Substitutions in a minibinder against a MerR family regulator

The surface that this binder covers is a mostly helical patch on a MerR family transcriptional regulator from Geoglobus acetivorans. One side is rich in lysine and arginine, while the other presents leucine, isoleucine and other nonpolar side chains. The binder, a 66-residue miniprotein, meets the patch with its second and third helices. All structures and outcomes here come from computer prediction, not from an assay.

Target sequence: MSTNDKRREYYSISELAEELDVSTRTIRYYEEIGLLNPQRTPGNHRIFTKRDRARLKLILRGKRLGFTLEEIKQILDMYDVSEPEQIRFTLKLAHEKLREIEDKLEDLKIMKAELEDLIERLNERLTALEGQTQKRNSVKA

Starting binder sequence: SDEEAEELRERLEELLEEASEESEPARRVAGHGRFLLLFMDADDADDFDDALAYTRDLVAEARARQ

In silico complex, binder last:
Amino acid sequence: MSTNDKRREYYSISELAEELDVSTRTIRYYEEIGLLNPQRTPGNHRIFTKRDRARLKLILRGKRLGFTLEEIKQILDMYDVSEPEQIRFTLKLAHEKLREIEDKLEDLKIMKAELEDLIERLNERLTALEGQTQKRNSVKA
Amino acid sequence: SDEEAEELRERLEELLEEASEESEPARRVAGHGRFLLLFMDADDADDFDDALAYTRDLVAEARARQ
Repeated sequence: MSTNDKRREYYSISELAEELDVSTRTIRYYEEIGLLNPQRTPGNHRIFTKRDRARLKLILRGKRLGFTLEEIKQILDMYDVSEPEQIRFTLKLAHEKLREIEDKLEDLKIMKAELEDLIERLNERLTALEGQTQKRNSVKA
Repeated sequence: SDEEAEELRERLEELLEEASEESEPARRVAGHGRFLLLFMDADDADDFDDALAYTRDLVAEARARQ
């Protein structure tokens, strides 16, 4: 078992990157744009708390769902609005992403049908070629 | 485990309820914490432990601003 399980309070950038399967460059970029705000040690190294780890996990989940970094920041930083307002805002964004996903699924269905048609044509041609070989062999018999 | 996740959920709900009764800034943070839980994996004890730490820090910040 790695030492990461035993460092519950603080994490280095390398430990977070390895654990959450992201590059250290990505984590630094999130700091640069204000999505993450880690503290610094006296040696000027970044140190991440459990709060920072939780926030990074939420950022990565938002990215997986297709939200932009700006949308994720807005969602995570909505401190000054009521919970229903937070939910309504996120629902609007989620419905927009769902429509985008539905469009992509339709495109994939079209691509699947085109590939299936190509496979059928290739199999028909292969069968015809193999039949010509069999006819040649049978004529000799 | 499911038992671990349930215990952590109960502790988190207690923190959020206490914060909701304290002040308007703490109440808003409690609402924000409840909202963020919708993004967590309900069966992942590490997610709830992280959420507890996140919410404790937010509540502490809200208390300091009073």

At the start, helix 2 of the binder lays Phe35, Phe39 and Met40 against the nonpolar side, which includes the target's Leu58 and Ile75. Helix 3 faces the basic side, where binder residues Asp47, Asp49, Asp50 and Glu61 form salt bridges. Every substitution is in the binder, and each candidate is built from the best design so far and compared with it.

The first candidate, M40F/Y54Q, has lower predicted affinity. In the starting design, Met40 rests on the target's Leu58, while Tyr54 lies against the target's Arg51 and Ala54 and hydrogen bonds to its Arg55. The candidate cannot be placed reliably on the target, so its contacts are unknown. Phenylalanine is stiffer than methionine and glutamine lacks tyrosine's broad ring, so either might spoil the fit.

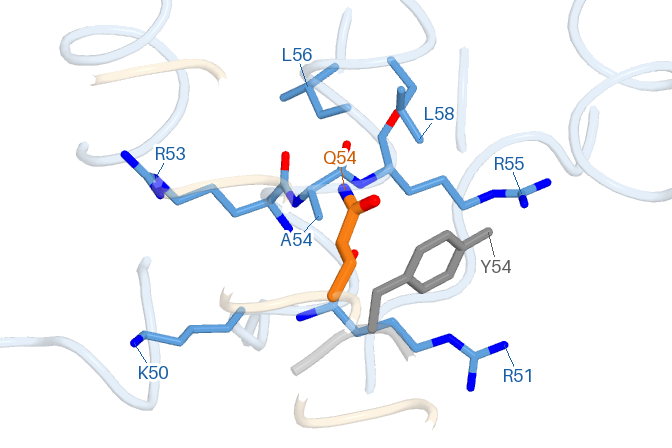
Y54Q laid onto the earlier pose near target Arg51, Ala54 and Arg55, with the old side chain gray, the new one orange and target residues blue. In every panel, a dashed line is a polar contact in that particular model; the discussion ignores those that don't recur across predictions.

With R28S/E61S, predicted affinity is essentially unchanged. Arg28 only grazes the target's Tyr79 and Asp80, and serine still brushes Tyr79. Ser61 gives up the salt bridge to the target's Arg51, but the binder's Asp57 forms one instead, which may offset the loss. The pair is not kept.

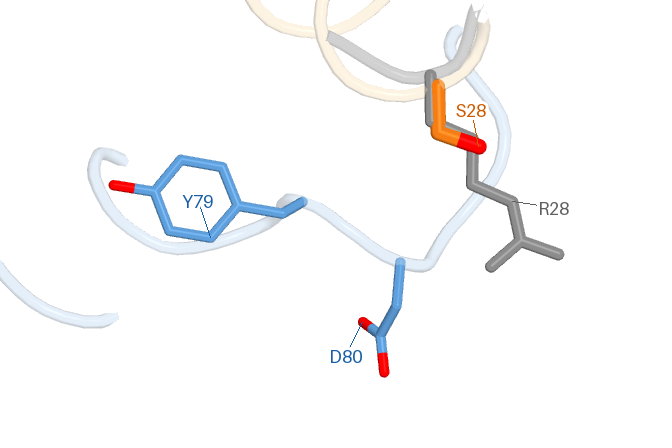
R28S beside target Tyr79 and Asp80.

R34W is predicted to destabilize the complex. Arg34 makes only glancing contact with the target's Glu83, yet with tryptophan there no dependable binding arrangement emerges. That small contact hardly explains the result, though a positive charge may suit the acidic neighbor better than a bulky ring does.

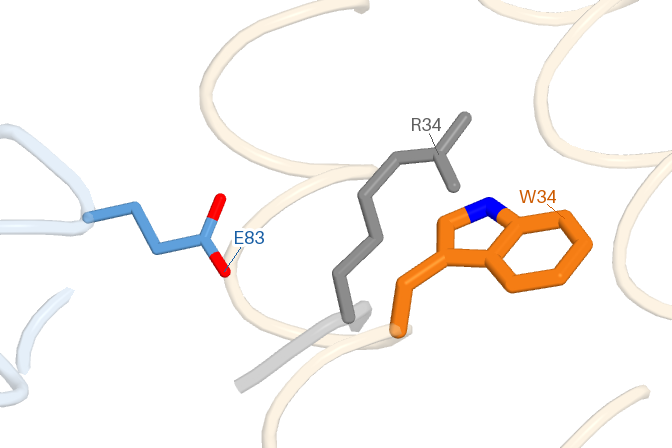
R34W laid onto the earlier pose near target Glu83.

G31H/D46N comes out level in the prediction. Gly31 lies just within reach of the target's Glu83 and Gln86, and histidine extends far enough to rest on Glu83. Position 46 stays peripheral, grazing the target's Lys57 as either aspartate or asparagine. An added contact need not improve a design, and neither substitution is adopted.

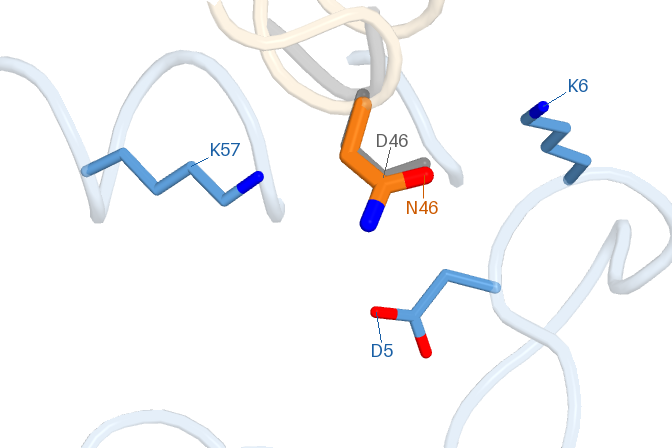
D46N near target Asp5, Lys6 and Lys57.

For A53L/L58F, the predicted effect is negative. The binder's Ala53 originally sits against the target's Lys50, and the binder's Leu58 against the target's Tyr79. Both substitutions add bulk where the chains already meet, so crowding is plausible, but the modelled complex is too uncertain to show it.

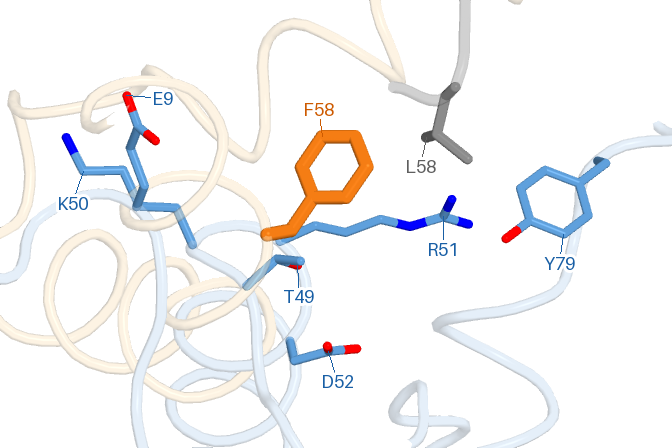
L58F laid onto the earlier pose near target Lys50, Arg51 and Tyr79.

Predicted affinity falls with H32Y/E61V, and the binder's placement becomes unclear. His32 normally hydrogen bonds to the backbone of the target's Leu76 and Met78 and nestles against both and Tyr79. Tyrosine is longer and lacks the ring nitrogens that make such bonds. Valine removes the salt bridge to the target's Arg51 and is less suited to a helix. Since the earlier candidate with Ser61 tolerated losing that bridge, suspicion leans toward Tyr32, though it is not tested alone.

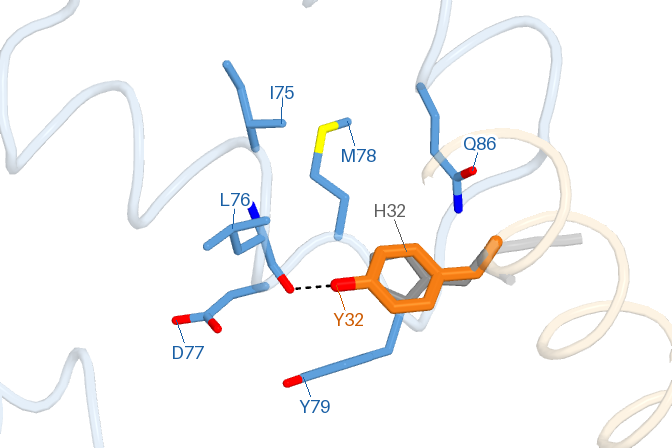
H32Y beside target Leu76, Met78 and Tyr79.

R34T/F39S comes out behind in the prediction, with no trustworthy model of its interface. Phe39 had covered the target's Leu58 and Ile75, and a small polar serine would probably leave them poorly buried. Threonine also removes the arginine near the target's Glu83, a position already sensitive to change, so both substitutions may contribute.

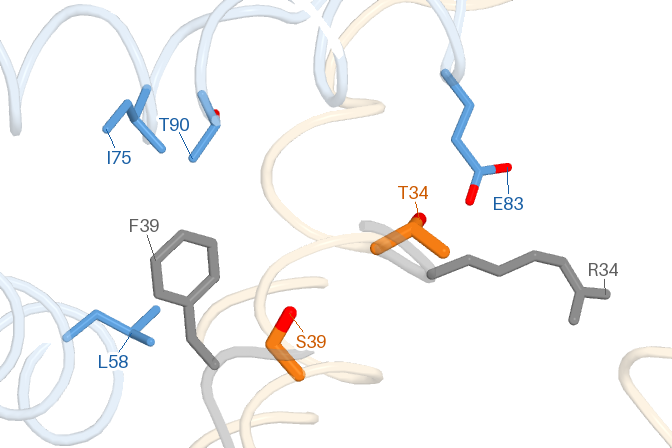
R34T/F39S laid onto the earlier pose near target Leu58, Ile75, Glu83 and Thr90.

Predicted affinity is lower for F39M/D50N, whose contacts also remain unresolved. Methionine keeps position 39 nonpolar but offers no flat ring to the target's Leu58 and Ile75. Asparagine keeps the shape of Asp50 but loses the charge that paired with the target's Arg53 and Lys57. Substitutions that look conservative can remove the very feature an interface uses. The starting design remains the best design so far.

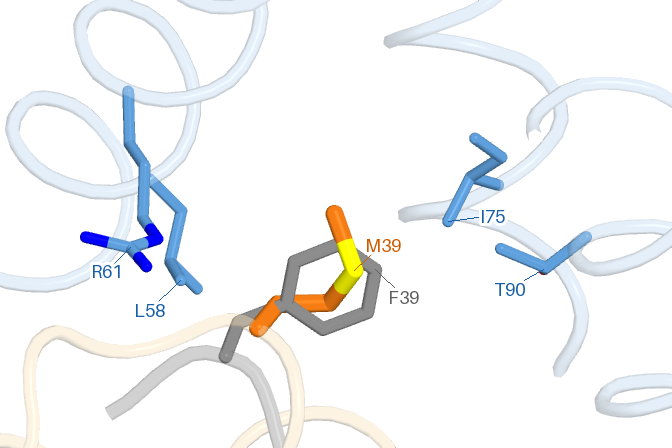
F39M among target Leu58, Arg61, Ile75 and Thr90.

L36F/L58M makes no clear difference to predicted affinity. Leu36 only skims the target, whereas phenylalanine settles on the target's Ala54 and Leu58. The binder's new Met58 keeps the contact with the target's Tyr79 and adds its Arg51. Meanwhile, the binder's His32 loses its hydrogen bond to the backbone of the target's Leu76, perhaps cancelling the extra packing. This pair is set aside.

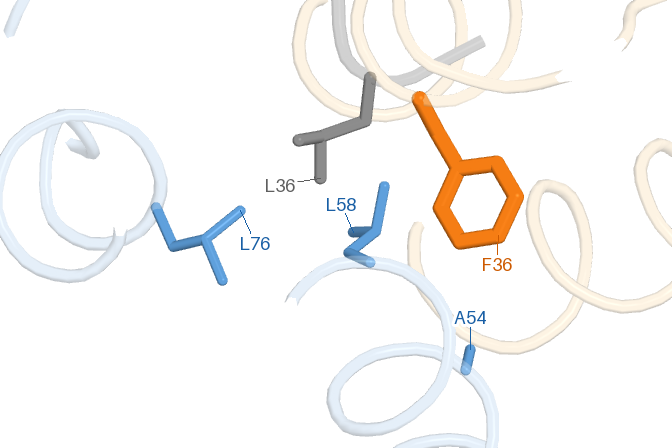
L36F near target Ala54, Leu58 and Leu76.

Predicted affinity rises with R11Q/D49S. Position 11, in helix 1, has no lasting contact with the target before or after. At position 49, a salt bridge to the target's Lys50 becomes a hydrogen bond from serine. Exposed salt bridges often contribute little because water competes for both charges, so a neutral partner may serve as well. The gain cannot be assigned to either substitution, and both are carried forward.

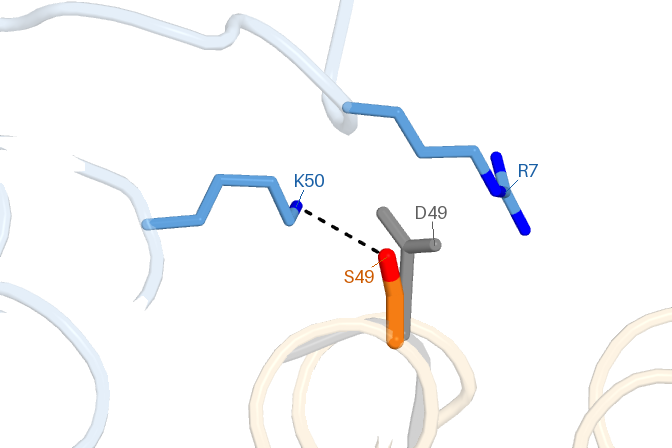
D49S near target Arg7 and Lys50.

A26V is predicted to stabilize the complex. Neither alanine nor valine at this helix 2 position makes steady contact with the target, although the binder's His32 regains the packing on the target's Met78 seen at the start. The effect is presumably indirect, perhaps through firmer packing within the binder. Val26 joins the best design so far.

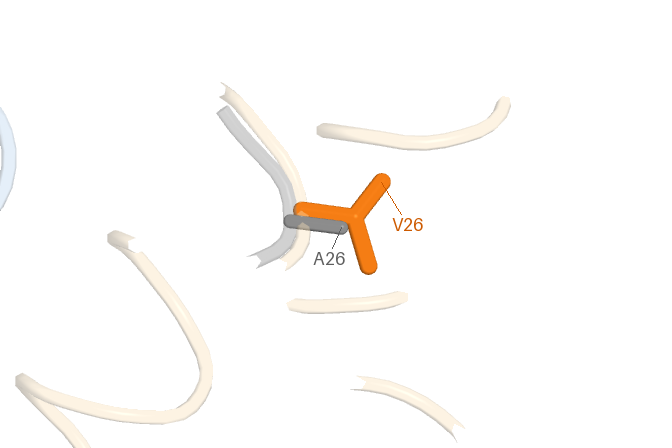
A26V, with no target residue close enough to be drawn.

S23P/A51L comes out far ahead in the prediction. Position 23, in a loop, stays clear of the target, and position 51 goes from no steady contact to just brushing the target's Ala54. The larger change is at the binder's Phe39, which gains packing against the target's Arg61, Gly62 and Phe67, while the binder's Phe35 leaves the target's Ile87. Proline may stiffen the loop and leucine may brace the helices, seating Phe39 more fully. Their shares are unknown, and both are kept.

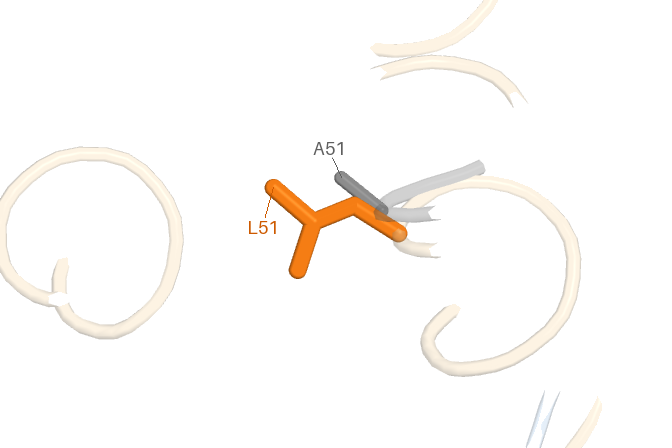
A51L, with no target residue near enough to be shown.

The predicted effect of F35A/M40L is negative. Phe35 spans the target's Ile75, Gln86 and Thr90, whereas alanine only grazes its Gln86 and Ile87. Leu40 keeps methionine's contacts with the target's Lys57 and Leu58 but trades its Ala54 for its Arg61. The binder's Asp57 also loses a salt bridge to the target's Arg51. New contacts elsewhere do not make up the difference, and the missing ring seems the likeliest cost.

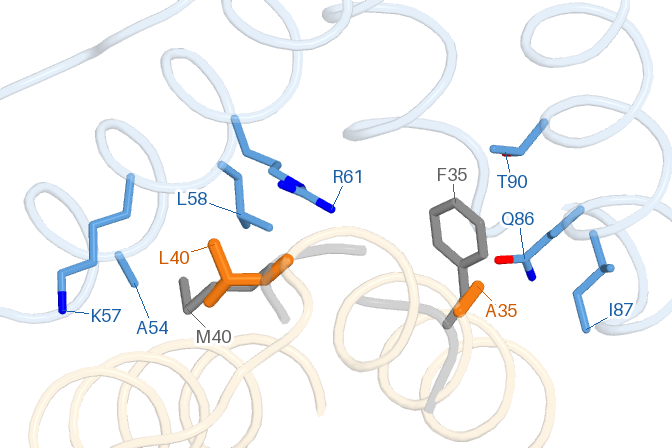
F35A/M40L near target Lys57, Leu58, Arg61, Gln86, Ile87 and Thr90.

With V26E/L37V, predicted affinity falls sharply. Neither position holds a contact with the target before or after. Even so, the binder's Phe39 leaves the target's Leu76, its Met40 leaves the target's Ala54, and its Asp41 loses a salt bridge to the target's Arg61. A charge at position 26 or a shorter, branched side chain at 37 may disturb the fold that supports these residues.

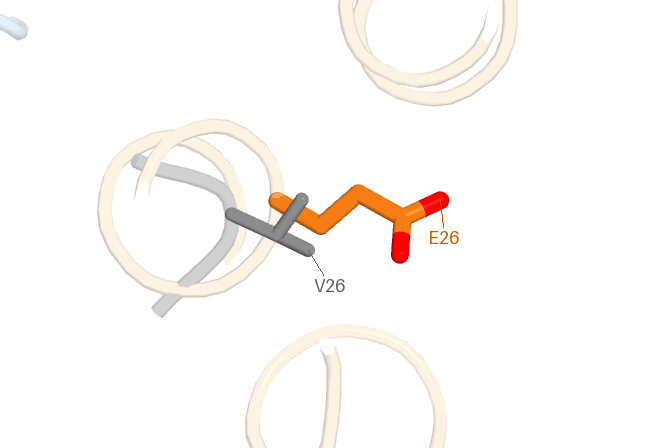
V26E, with no target residue in drawing range.

M40A/D57H has much lower predicted affinity. Alanine cannot reach the target's Ala54, Lys57 and Leu58 as Met40 does, and only skims its Arg61. The binder's His57 still lies against the target's Arg51, but a hydrogen bond replaces the salt bridge. The binder's Phe39 also loses the target's Leu58, Arg61 and Gly62, suggesting that Met40 helps seat its neighbor, although the two substitutions are not separated.

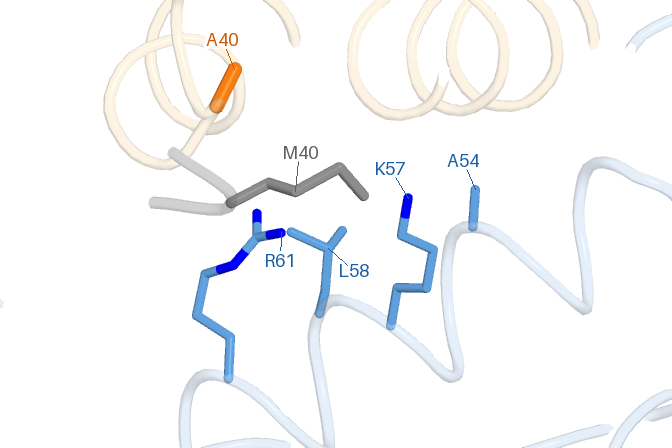
M40A near target Ala54, Lys57, Leu58 and Arg61.

G31S/E61Q falls far behind in the prediction. Ser31, like glycine, makes only faint contact near the target's Glu83, and Gln61 reduces the salt bridge with the target's Arg51 to a light touch. The binder's Leu36 and Phe39 both lose the target's Leu58, hinting at a wider shift. Earlier candidates tolerated histidine at 31 and serine at 61, so neither size nor charge alone explains the drop, and the intervening substitutions may matter.

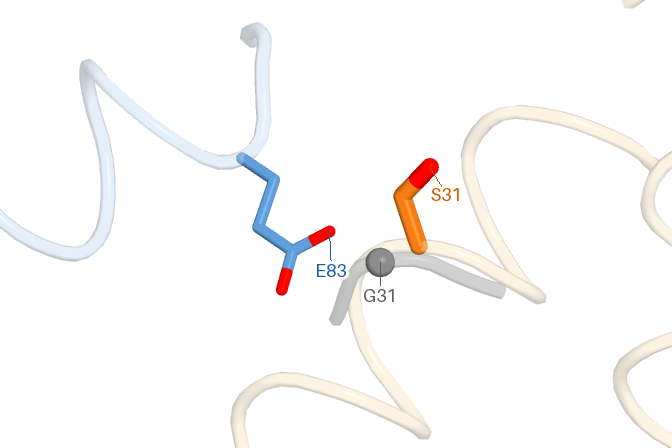
G31S beside target Glu83.

L8H leaves predicted affinity about where it was. This helix 1 position has no stable contact with the target as either residue. The binder's Phe39 slips off the target's Leu76 at no evident cost, and Leu8 is retained.

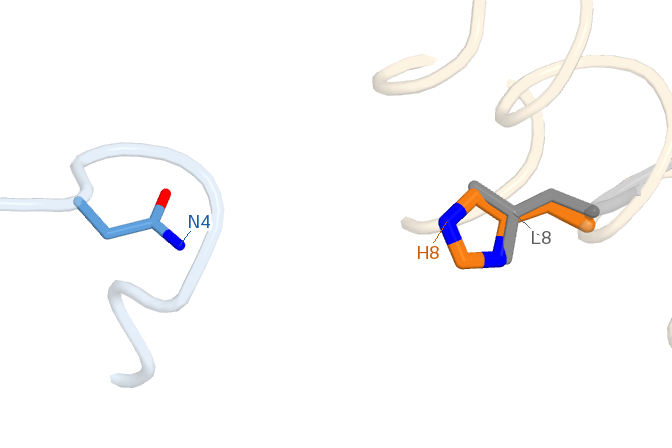
L8H near target Asn4.

For F39W/D57M, the predicted effect is neutral. Tryptophan keeps all of Phe39's contacts, reaches the target's Thr90 and adds a hydrogen bond to the backbone of the target's Leu58. The binder's Met57 still rests on the target's Arg51 but cannot form a salt bridge. A gain and a loss may cancel, or both may be small. The site appears to accommodate a larger ring, but the pair is not kept.

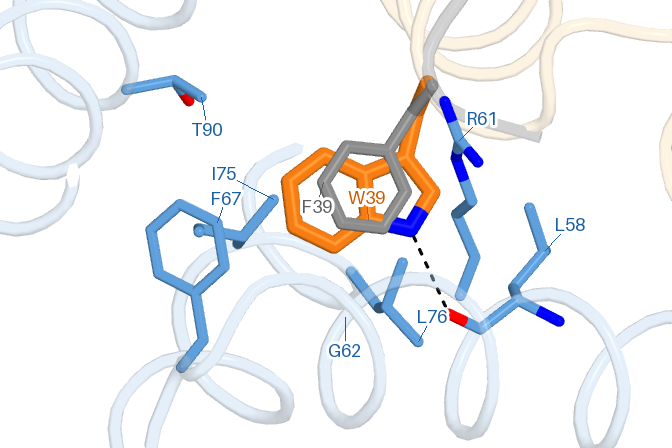
F39W among target Leu58, Arg61, Gly62, Phe67, Ile75, Leu76 and Thr90.

The best design overall carries R11Q/S23P/A26V/D49S/A51L. Its predicted affinity is far higher than that of the starting design, and its interface is modelled with confidence.

Final binder sequence: SDEEAEELREQLEELLEEASEEPEPVRRVAGHGRFLLLFMDADDADDFSDLLAYTRDLVAEARARQ

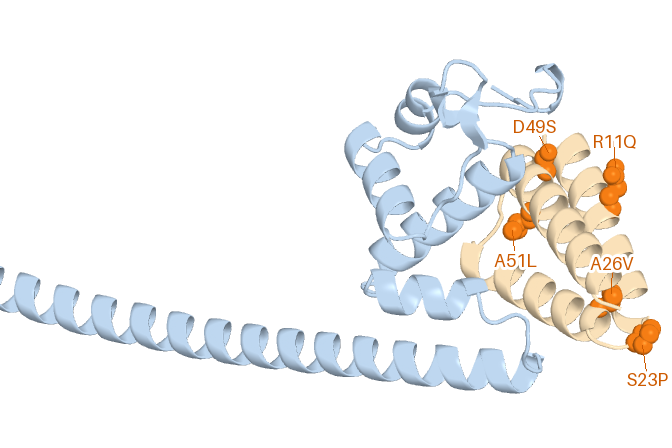
The final complex, with the target pale blue, the binder pale orange and the side chains that differ from the start as orange spheres.

On this target, the predictions favor a nonpolar center supplied by helix 2. Binder position 39 suits a large aromatic side chain over the target's Leu58, Phe67 and Ile75, flanked by a ring at 35 and methionine at 40. The binder's His32 supplies hydrogen bonds to the target's backbone, and its Tyr54 lies across the target's Arg51, Ala54 and Arg55. Along the basic side, the favored design has acids at binder positions 41, 47, 50, 57 and 61, while neutral serine suffices at 49. Most of these preferences rest on paired substitutions or modelled contacts alone.

The predictions also favor valine at binder position 26 and the pairing of Pro23 with Leu51, all with little or no direct contact. They argue against shrinking positions 35, 39 or 40, placing tryptophan at 34, enlarging 53 and 58 together, or combining Glu26 with Val37 or Ser31 with Gln61. Supporting the existing central contacts appears to do more for predicted affinity than adding contacts at the edge.